The target is a bacterial helix-turn-helix transcriptional regulator.

Target sequence: MNFSYPVINLEKTGQKIKKLREAKNLSVRDLQEILGFESPQAIYKWQWGESLPTLDNLVILAKIFECKIEDILVISEL

Starting nanobody, numbered sequentially along the chain: EVQLVESGGGVVQPGGSLRLSCVASRIDIGTSFMAWYRQTPGNQRDWLATIHWDGATNYADSVKGRFTVSRDNAKNTVYLQMNSLRPEDTALYYCRDILLKYWGQGTLVTVSS

Predicted starting complex, target first:
């Protein structure tokens, strides 16, 4: 079987989050204040591809960006 | 045009309480992210609290346990209940629609003995 192993591409997902945020004319600080983060670090780490939002955060991001969670995530296959 | 009008500010003694109101027009607060900020002279506006479209809330560490944000969708109004007020809470308080980037005019809270 030629099973393709799906993996979330952190770098491209982070680039997508940044582009979606900019398309809504929202700053990182705007997202920080919606999500209740004490610093912008988690959001920068998402955009840099160093981490993923939690599922709860993805639900909120999908609402903000007016899209589906799967439109935020970039899936690669190995 | 969206308008946000804050009220309820005033002079209060330390340890006292105030309830601020933010009446919105031409938007439905039940579909947005509404937030409270405060500003002292010479400083940037500080974020205090956000209330989500579904009623979930987030608070800055500096006000957790003392301030409560709430809303009444039927009156299209957001509230900030401020308890255990301190002199350092003296500021001009603003409400904001984060997604639409609208600000109210502000309401002054003075905490002094």
């Amino acid at each position: 079987m030629n099973f393709s192993y799906p993996v979330i591409n952190l770098e491209k997902t982070g680039q997508k989050i940044k582009k979606l945020r900019e398309a809504k004319n929202l700053s990182v600080r705007d997202l920080q204040e919606i999500l209740g983060f004490e610093s912008p670090q988690a959001i920068y780490k998402w955009q840099w591809g160093e981490s993923l939002p939690t599922l709860d955060n993805l639900v909120i991001l999908a609402k903000i960006f007016e899209c589906k969670i799967e439109d935020i995530l970039v899936i690669s296959e190995l | 045009e969206v308008q946000l009008v804050e009220s309820g500010g005033g002079v209060v003694q330390p340890g006292g309480s105030l309830r601020l109101s933010c009446v919105a027009s031409r938007i439905d607060i039940g579909t947005s992210f509404m937030a409270w900020y405060r500003q002292t002279p010479g400083n940037q506006r500080d974020w205090l609290a956000t209330i989500h479209w579904d009623g979930a809330t987030n608070y800055a560490d500096s006000v957790k346990g003392r301030f409560t944000v709430s809303r009444d969708n039927a009156k299209n109004t957001v509230y900030l209940q401020m308890n255990s007020l301190r002199p350092e809470d003296t500021a001009l308080y603003y409400c904001r629609d984060i997604l639409l980037k609208y600000w109210g005019q502000g309401t002054l809270v003075t905490v002094s003995s």

All structures and outcomes described here are computed predictions that no measurement has verified.

## Mutant 1: I98->F

With I98->F in CDR3, the binder's predicted hold on the target is weaker than that of its parent, the starting design. Both side chains rest against target D30, E33 and I34, but in the mutant, binder H52 stops packing against target I34. The larger ring finds no new partner and may disturb the fit along this helix. I98 stays.

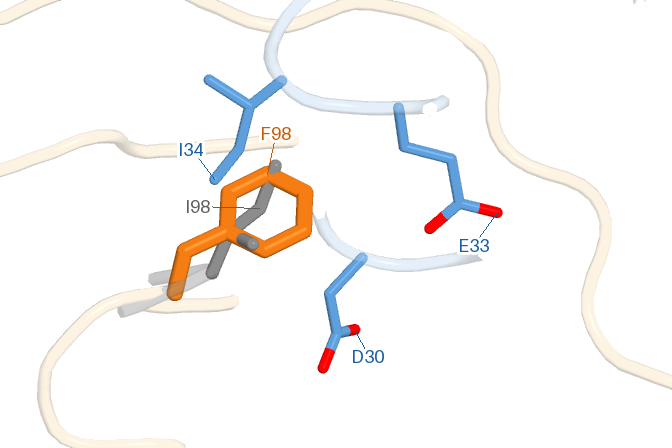
I98->F beside target D30, E33 and I34, with the old side chain in gray, the new one in orange and target residues in blue. Throughout, dashed lines are the polar contacts of just the one model drawn; some don't hold up in repeat predictions, and the text doesn't count them.

## Mutant 2: F33->W and K101->N

Combining F33->W in CDR1 with K101->N in CDR3 seems to hurt predicted binding badly. In the parent, F33 sits against target I34, I60, K63 and I64, while binder K101 forms a salt bridge with target D30 and a hydrogen bond to the backbone of target N25. The mutant has no reliable bound structure, and either mutation could be responsible.

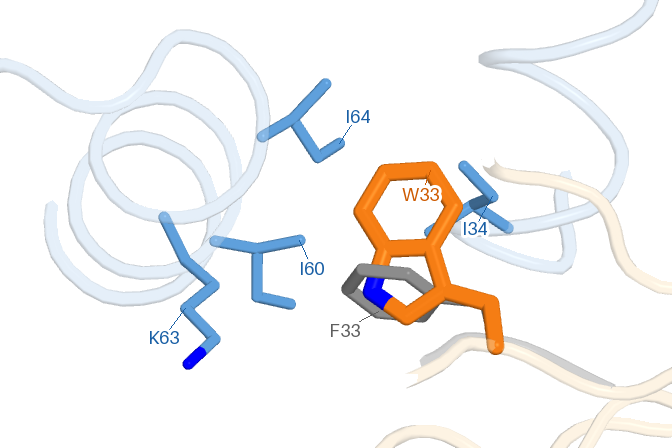
F33->W overlaid on the parent's pose, with target I34, I60, K63 and I64.

## Mutant 3: T31->D and A56->G

If the binder takes on T31->D in CDR1 and A56->G in CDR2, its engagement with the target is predicted to improve. Neither position touches the target steadily before or after, although the backbone of binder framework residue R45 gains a hydrogen bond to target R29. A small shift in seating is possible, but the local contacts do not explain the gain or single out a mutation. Both carry forward in the new parent.

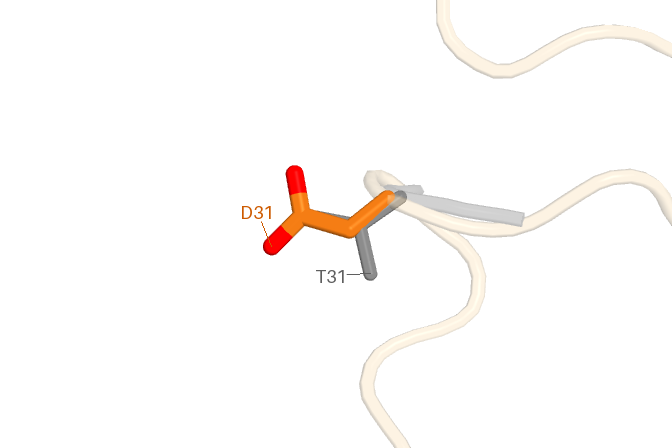
T31->D, with no target residue near enough to draw.

## Mutant 4: N58->D and L99->T

Pairing N58->D in CDR2 with L99->T in CDR3 brings a large loss in predicted affinity. The parent's N58 hydrogen-bonds to the backbone of target I34 and lies against target L35 and G36, while binder L99 meets target L26. The mutations remove a hydrogen-bond donor and some hydrophobic surface, but the mutant cannot be placed with confidence, so their separate costs are unclear.

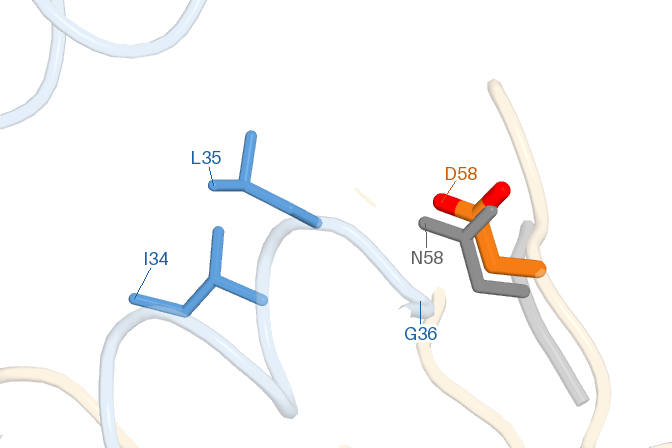
N58->D beside target I34, L35 and G36.

## Mutant 5: K101->M

For K101->M, we'd expect binding to be much weaker than the parent's. The binder's lysine touches target N25, hydrogen-bonds to its backbone and pairs with target D30. Methionine offers a long, flexible chain without the charged amine, and no dependable binding mode emerges. This suggests that the lysine's polar tip is what matters.

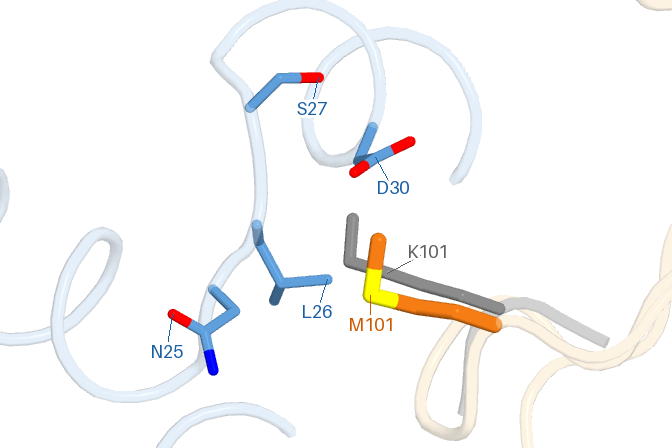
K101->M with target N25, L26, S27 and D30.

## Mutant 6: F33->M

Set against the parent, the F33->M mutant is far inferior in modelled binding. Binder F33 covers the largely hydrophobic patch of target I34, I60, K63 and I64, whereas the mutant's placement is uncertain. Hydrophobicity alone appears insufficient: a flexible methionine probably cannot fill the patch as the flat, rigid ring does.

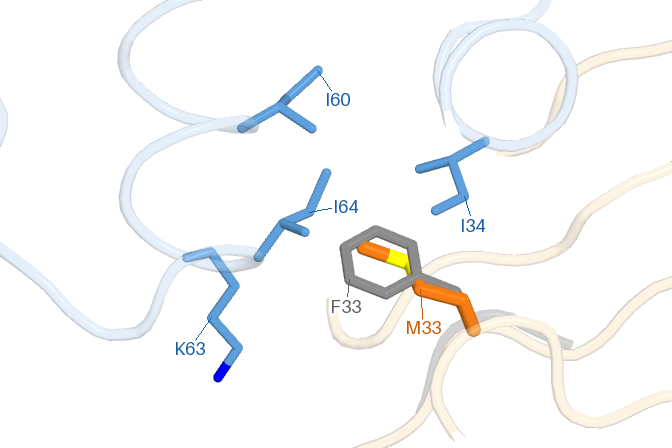
F33->M with target I34, I60, K63 and I64.

## Mutant 7: F33->Y and L99->R

In the mutant carrying F33->Y and L99->R, predicted binding is far weaker than in the parent. Tyrosine adds a hydroxyl to the ring facing the target's isoleucine patch, and arginine puts a charge where leucine meets target L26. Burying either polar group could be costly, but without a trustworthy pose or separate mutants, neither can take the blame.

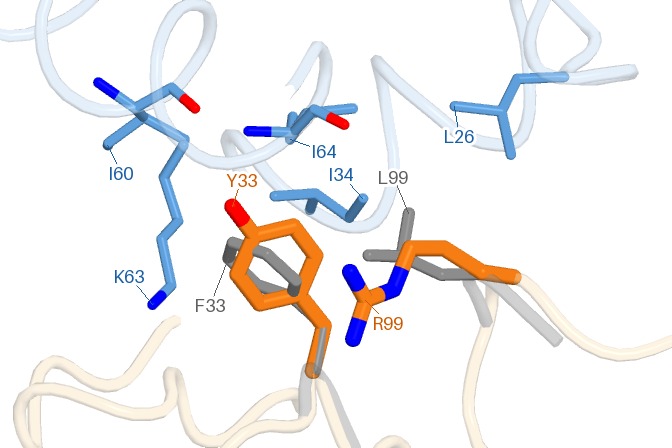
F33->Y and L99->R overlaid on the parent's pose, with target L26, I34, I60, K63 and I64.

## Mutant 8: F33->Q and N58->R

Making F33->Q and N58->R together appears to do severe harm to predicted binding. Glutamine replaces the ring on the target's hydrophobic patch with a polar amide. Arginine is much longer than the asparagine that bonds to the backbone of target I34. Either mismatch could explain why the mutant finds no convincing position on the target.

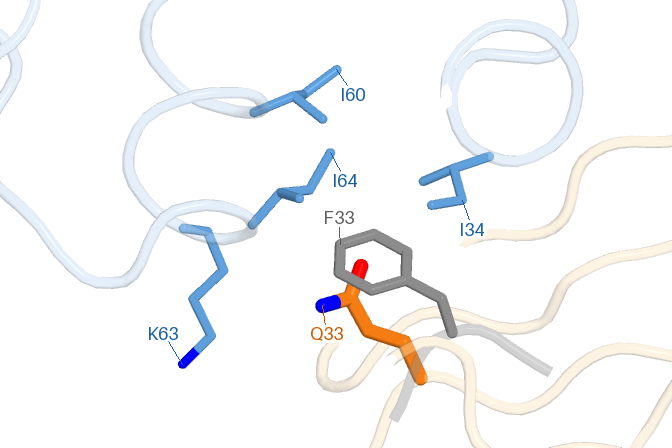
F33->Q with target I34, I60, K63 and I64.

## Mutant 9: N58->D

If the binder takes on N58->D alone, its engagement is expected to be greatly impaired. Aspartate still touches target G36 but loses the contact with target L35 and the hydrogen bond to the backbone of target I34. Binder K101 picks up contact with target L26, which does not make up for this.

Aspartate has nearly the shape of asparagine, but its charged side chain cannot donate a hydrogen bond to a backbone carbonyl. That is the likely problem, perhaps compounded by the acidity of this stretch of the target. This mutation could account for the loss in mutant 4 by itself.

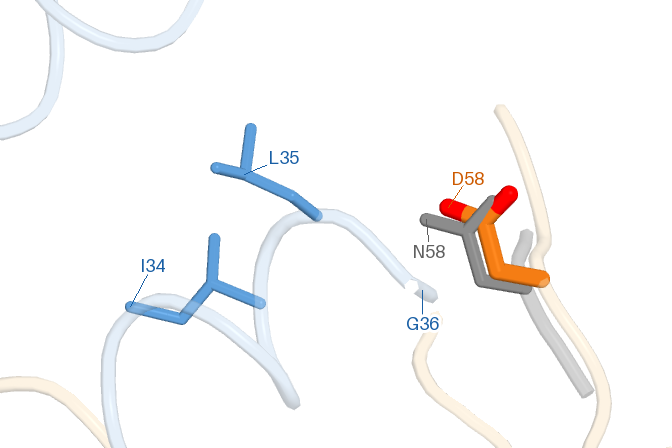
N58->D with target I34, L35 and G36.

## Mutant 10: K101->Y

The K101->Y mutant shows a steep drop in computed affinity. The parent's links from lysine to target N25 and D30 give way to a complex with no well-defined arrangement. Tyrosine can donate a hydrogen bond but cannot supply a positive charge, so, as with methionine, the missing salt bridge is a plausible cause.

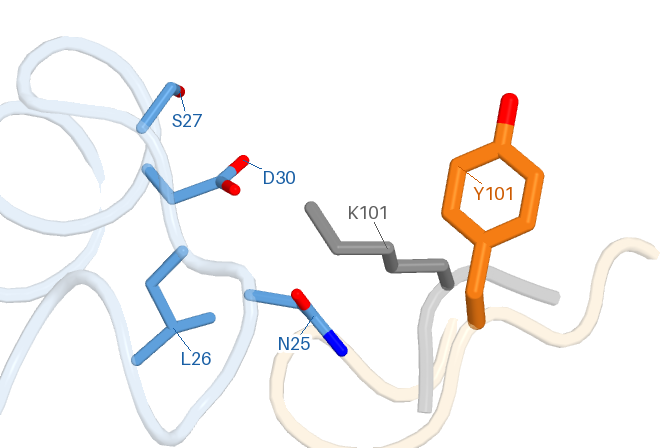
K101->Y with target N25, L26, S27 and D30.

## Mutant 11: L99->V

For L99->V, we'd expect stronger binding than the parent's. Leucine rests against target L26, whereas the shorter valine only grazes target L26, I34 and I64. Meanwhile, binder W53 in CDR2 gains contact with target I60. Trimming this CDR3 side chain may let the neighbouring loops settle more closely, so less contact at one position can accompany a better overall fit. The mutant becomes the parent.

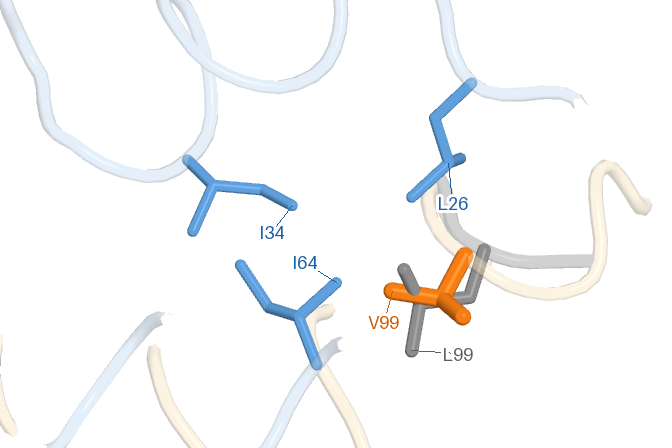
L99->V with target L26, I34 and I64.

## Mutant 12: W53->Y and I98->L

Compared with the new parent, the mutant with W53->Y and I98->L has much poorer predicted binding. Binder W53 spans target V59, I60 and K63, and binder I98 lies along target D30, E33 and I34. Tyrosine offers less aromatic surface, while leucine moves the side chain's branch point. Either could spoil the packing, but the modelled complex is too uncertain to say which.

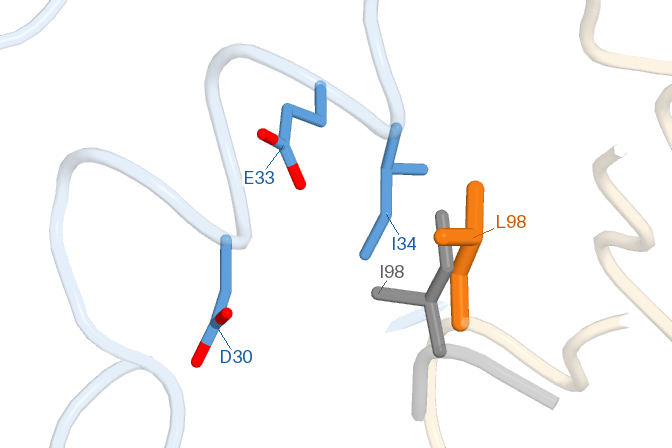
I98->L with target D30, E33 and I34.

## Mutant 13: H52->S and I98->V

With H52->S and I98->V, the predicted association is far weaker than the parent's. In CDR2, binder H52 hydrogen-bonds to the backbone of target I34 and touches target I60. Serine is probably too short to do both, and valine removes a carbon from the side chain lying against the target helix. No reliable pose is available to separate these effects.

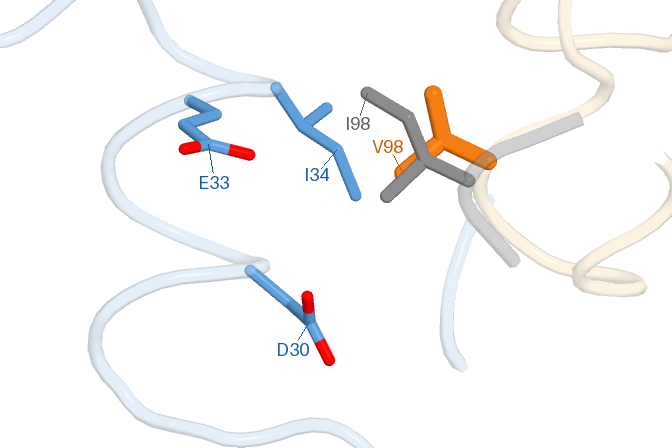
I98->V with target D30, E33 and I34.

## Mutant 14: I98->Y and V99->S

The I98->Y and V99->S pair looks very damaging to predicted binding. Tyrosine brings a large ring to the site against target D30, E33 and I34, and serine puts a hydroxyl where valine brushes hydrophobic target residues. The mutant's binding mode is unresolved. Crowding at binder position 98 would agree with mutant 1, though serine may contribute too.

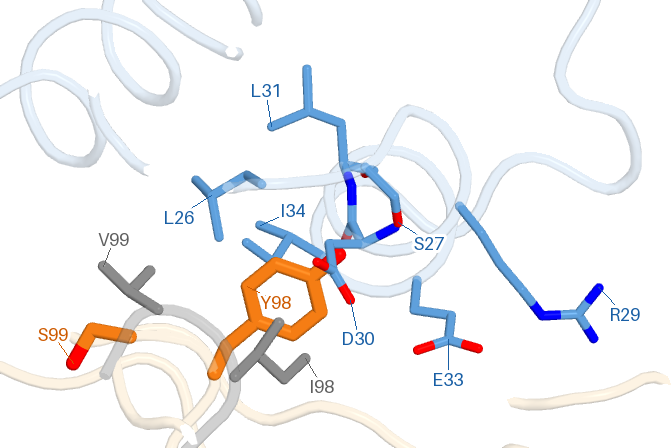
I98->Y and V99->S overlaid on the parent's pose, with target residues including L26, D30, E33 and I34.

## Mutant 15: D31->Q and I98->R

If the binder adopts D31->Q and I98->R, its engagement is predicted to suffer greatly. In the current parent, D31 forms a salt bridge with target K63, a contact not seen steadily in mutant 3. Glutamine removes that charge. Arginine might seem suited to target D30 and E33, but it gives up isoleucine's compact fit against them and target I34. The mutant has no credible placement, and the cause remains ambiguous.

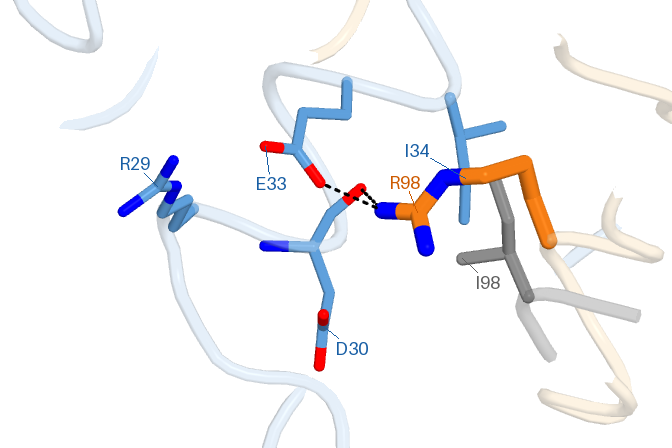
I98->R with target R29, D30, E33 and I34.

## Mutant 16: D54->N and L100->K

Together, D54->N in CDR2 and L100->K in CDR3 yield a gain in predicted affinity. Neither position has a persistent target contact in parent or mutant, so direct interactions do not explain it. Both mutations make the binder more positive, which might suit a site containing target D30, E33 and E38. The pair is kept, and this mutant is now the parent.

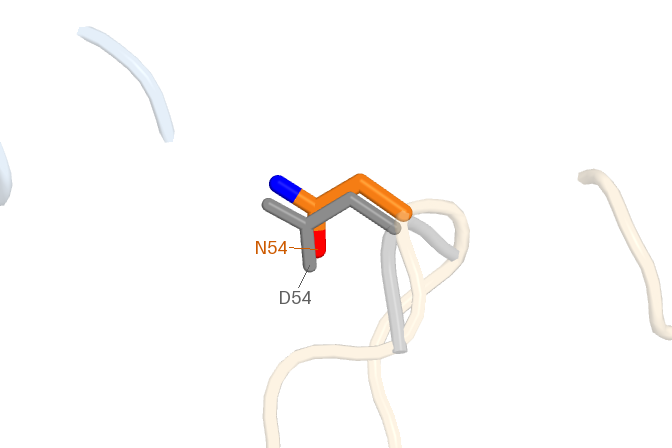
D54->N, with no target residue near enough to draw.

## Mutant 17: T50->Y and K101->H

For T50->Y with K101->H, we'd expect binding to fall well below the parent's. Binder T50, in CDR2, hydrogen-bonds to the backbone of target E33, and tyrosine would carry its hydroxyl much farther out. Histidine is shorter than lysine and mostly neutral, making it a doubtful partner for target D30. Either change could underlie the lack of a settled complex.

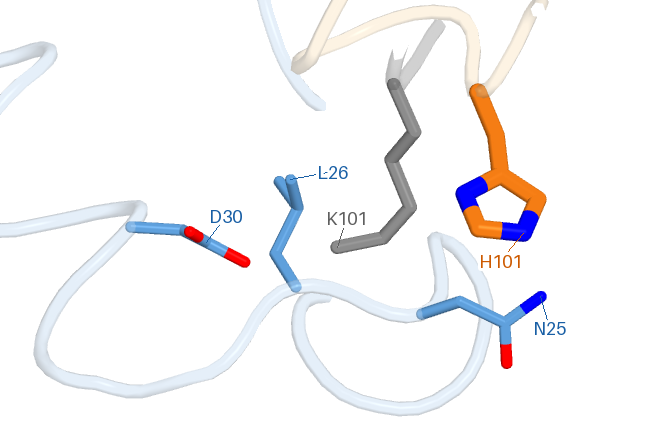
K101->H with target N25, L26 and D30.

## Mutant 18: V99->M

Set beside the parent, V99->M is far inferior in predicted binding. Methionine makes fuller contact with target L26 and I64, which valine only skims, so the contacts alone do not explain the loss. Taken with valine's advantage over leucine, the result suggests that a longer side chain here hinders the seating of the rest of the binder. V99 stays.

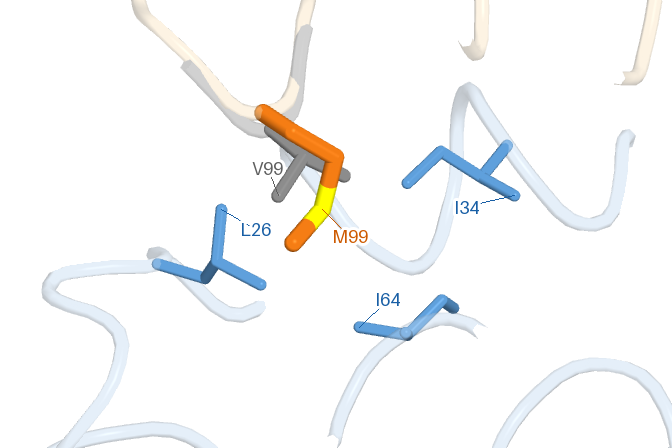
V99->M with target L26, I34 and I64.

## Mutant 19: I29->V

With I29->V in CDR1, predicted binding is about as strong as in the parent. Neither side chain makes lasting contact with the target, and the loop appears to tolerate this small trim. The mutation is not carried forward.

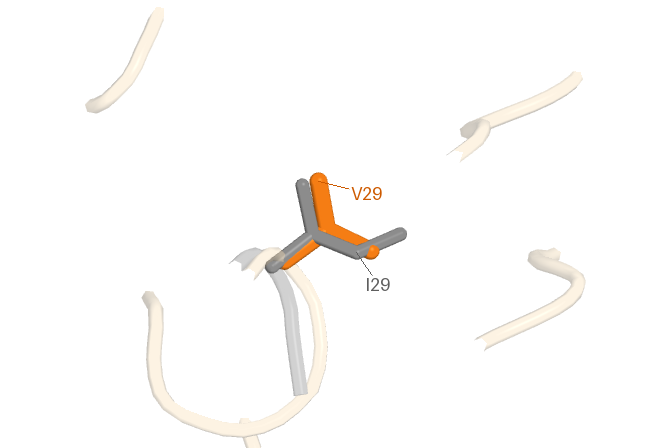
I29->V, with no target residue near enough to draw.

## The resulting design and the target's preferences

The best design overall is mutant 16, which carries T31->D, D54->N, A56->G, L99->V and L100->K. Its predicted binding is far better than the starting design's, and its interface is modelled with confidence.

Final sequence: EVQLVESGGGVVQPGGSLRLSCVASRIDIGDSFMAWYRQTPGNQRDWLATIHWNGGTNYADSVKGRFTVSRDNAKNTVYLQMNSLRPEDTALYYCRDIVKKYWGQGTLVTVSS

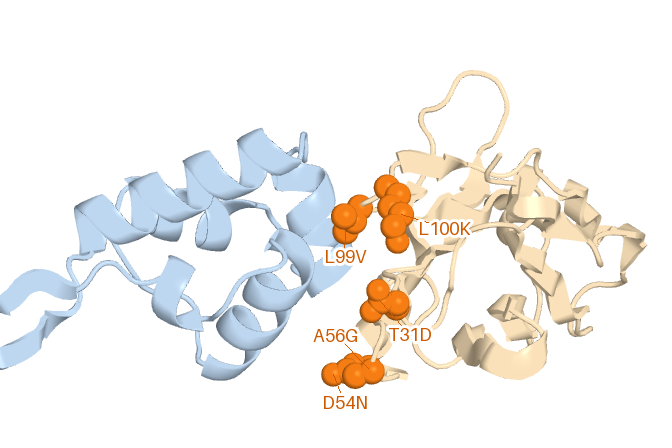
The whole final complex, with the target in pale blue, the binder in pale orange and side chains that differ from the start as orange spheres.

The predictions favor closely fitted hydrophobic cover for the target's helices. Binder F33 sits on target I34, I60, K63 and I64, binder W53 extends the cover to target V59, and binder I98 lies along target D30, E33 and I34. Single mutations support phenylalanine over methionine at binder position 33 and isoleucine over phenylalanine at 98. At position 99, compact valine is preferred to leucine or methionine.

They also favor hydrogen-bond donors facing the target's backbone: binder W47 and T50 to target E33, and binder H52 and N58 to target I34. Of these, only N58 is tested alone; the evidence for T50 and H52, as for W53, comes from paired mutations. Binder framework residues Y37 and R45 add hydrogen bonds to target E33 and R29, respectively.

Among charges, the predictions favor lysine at binder position 101, which joins binder R96 in pairing with target D30. Binder D31 opposite target K63 also looks worth keeping, although its contribution is never isolated. The changes to avoid are an acid at binder position 58, a neutral residue at 101, loss of the ring at 33 and extra bulk at 98 or 99. Every predicted gain leaves the central contact residues in place and comes from shortening position 99 or from paired changes at the margins of the interface.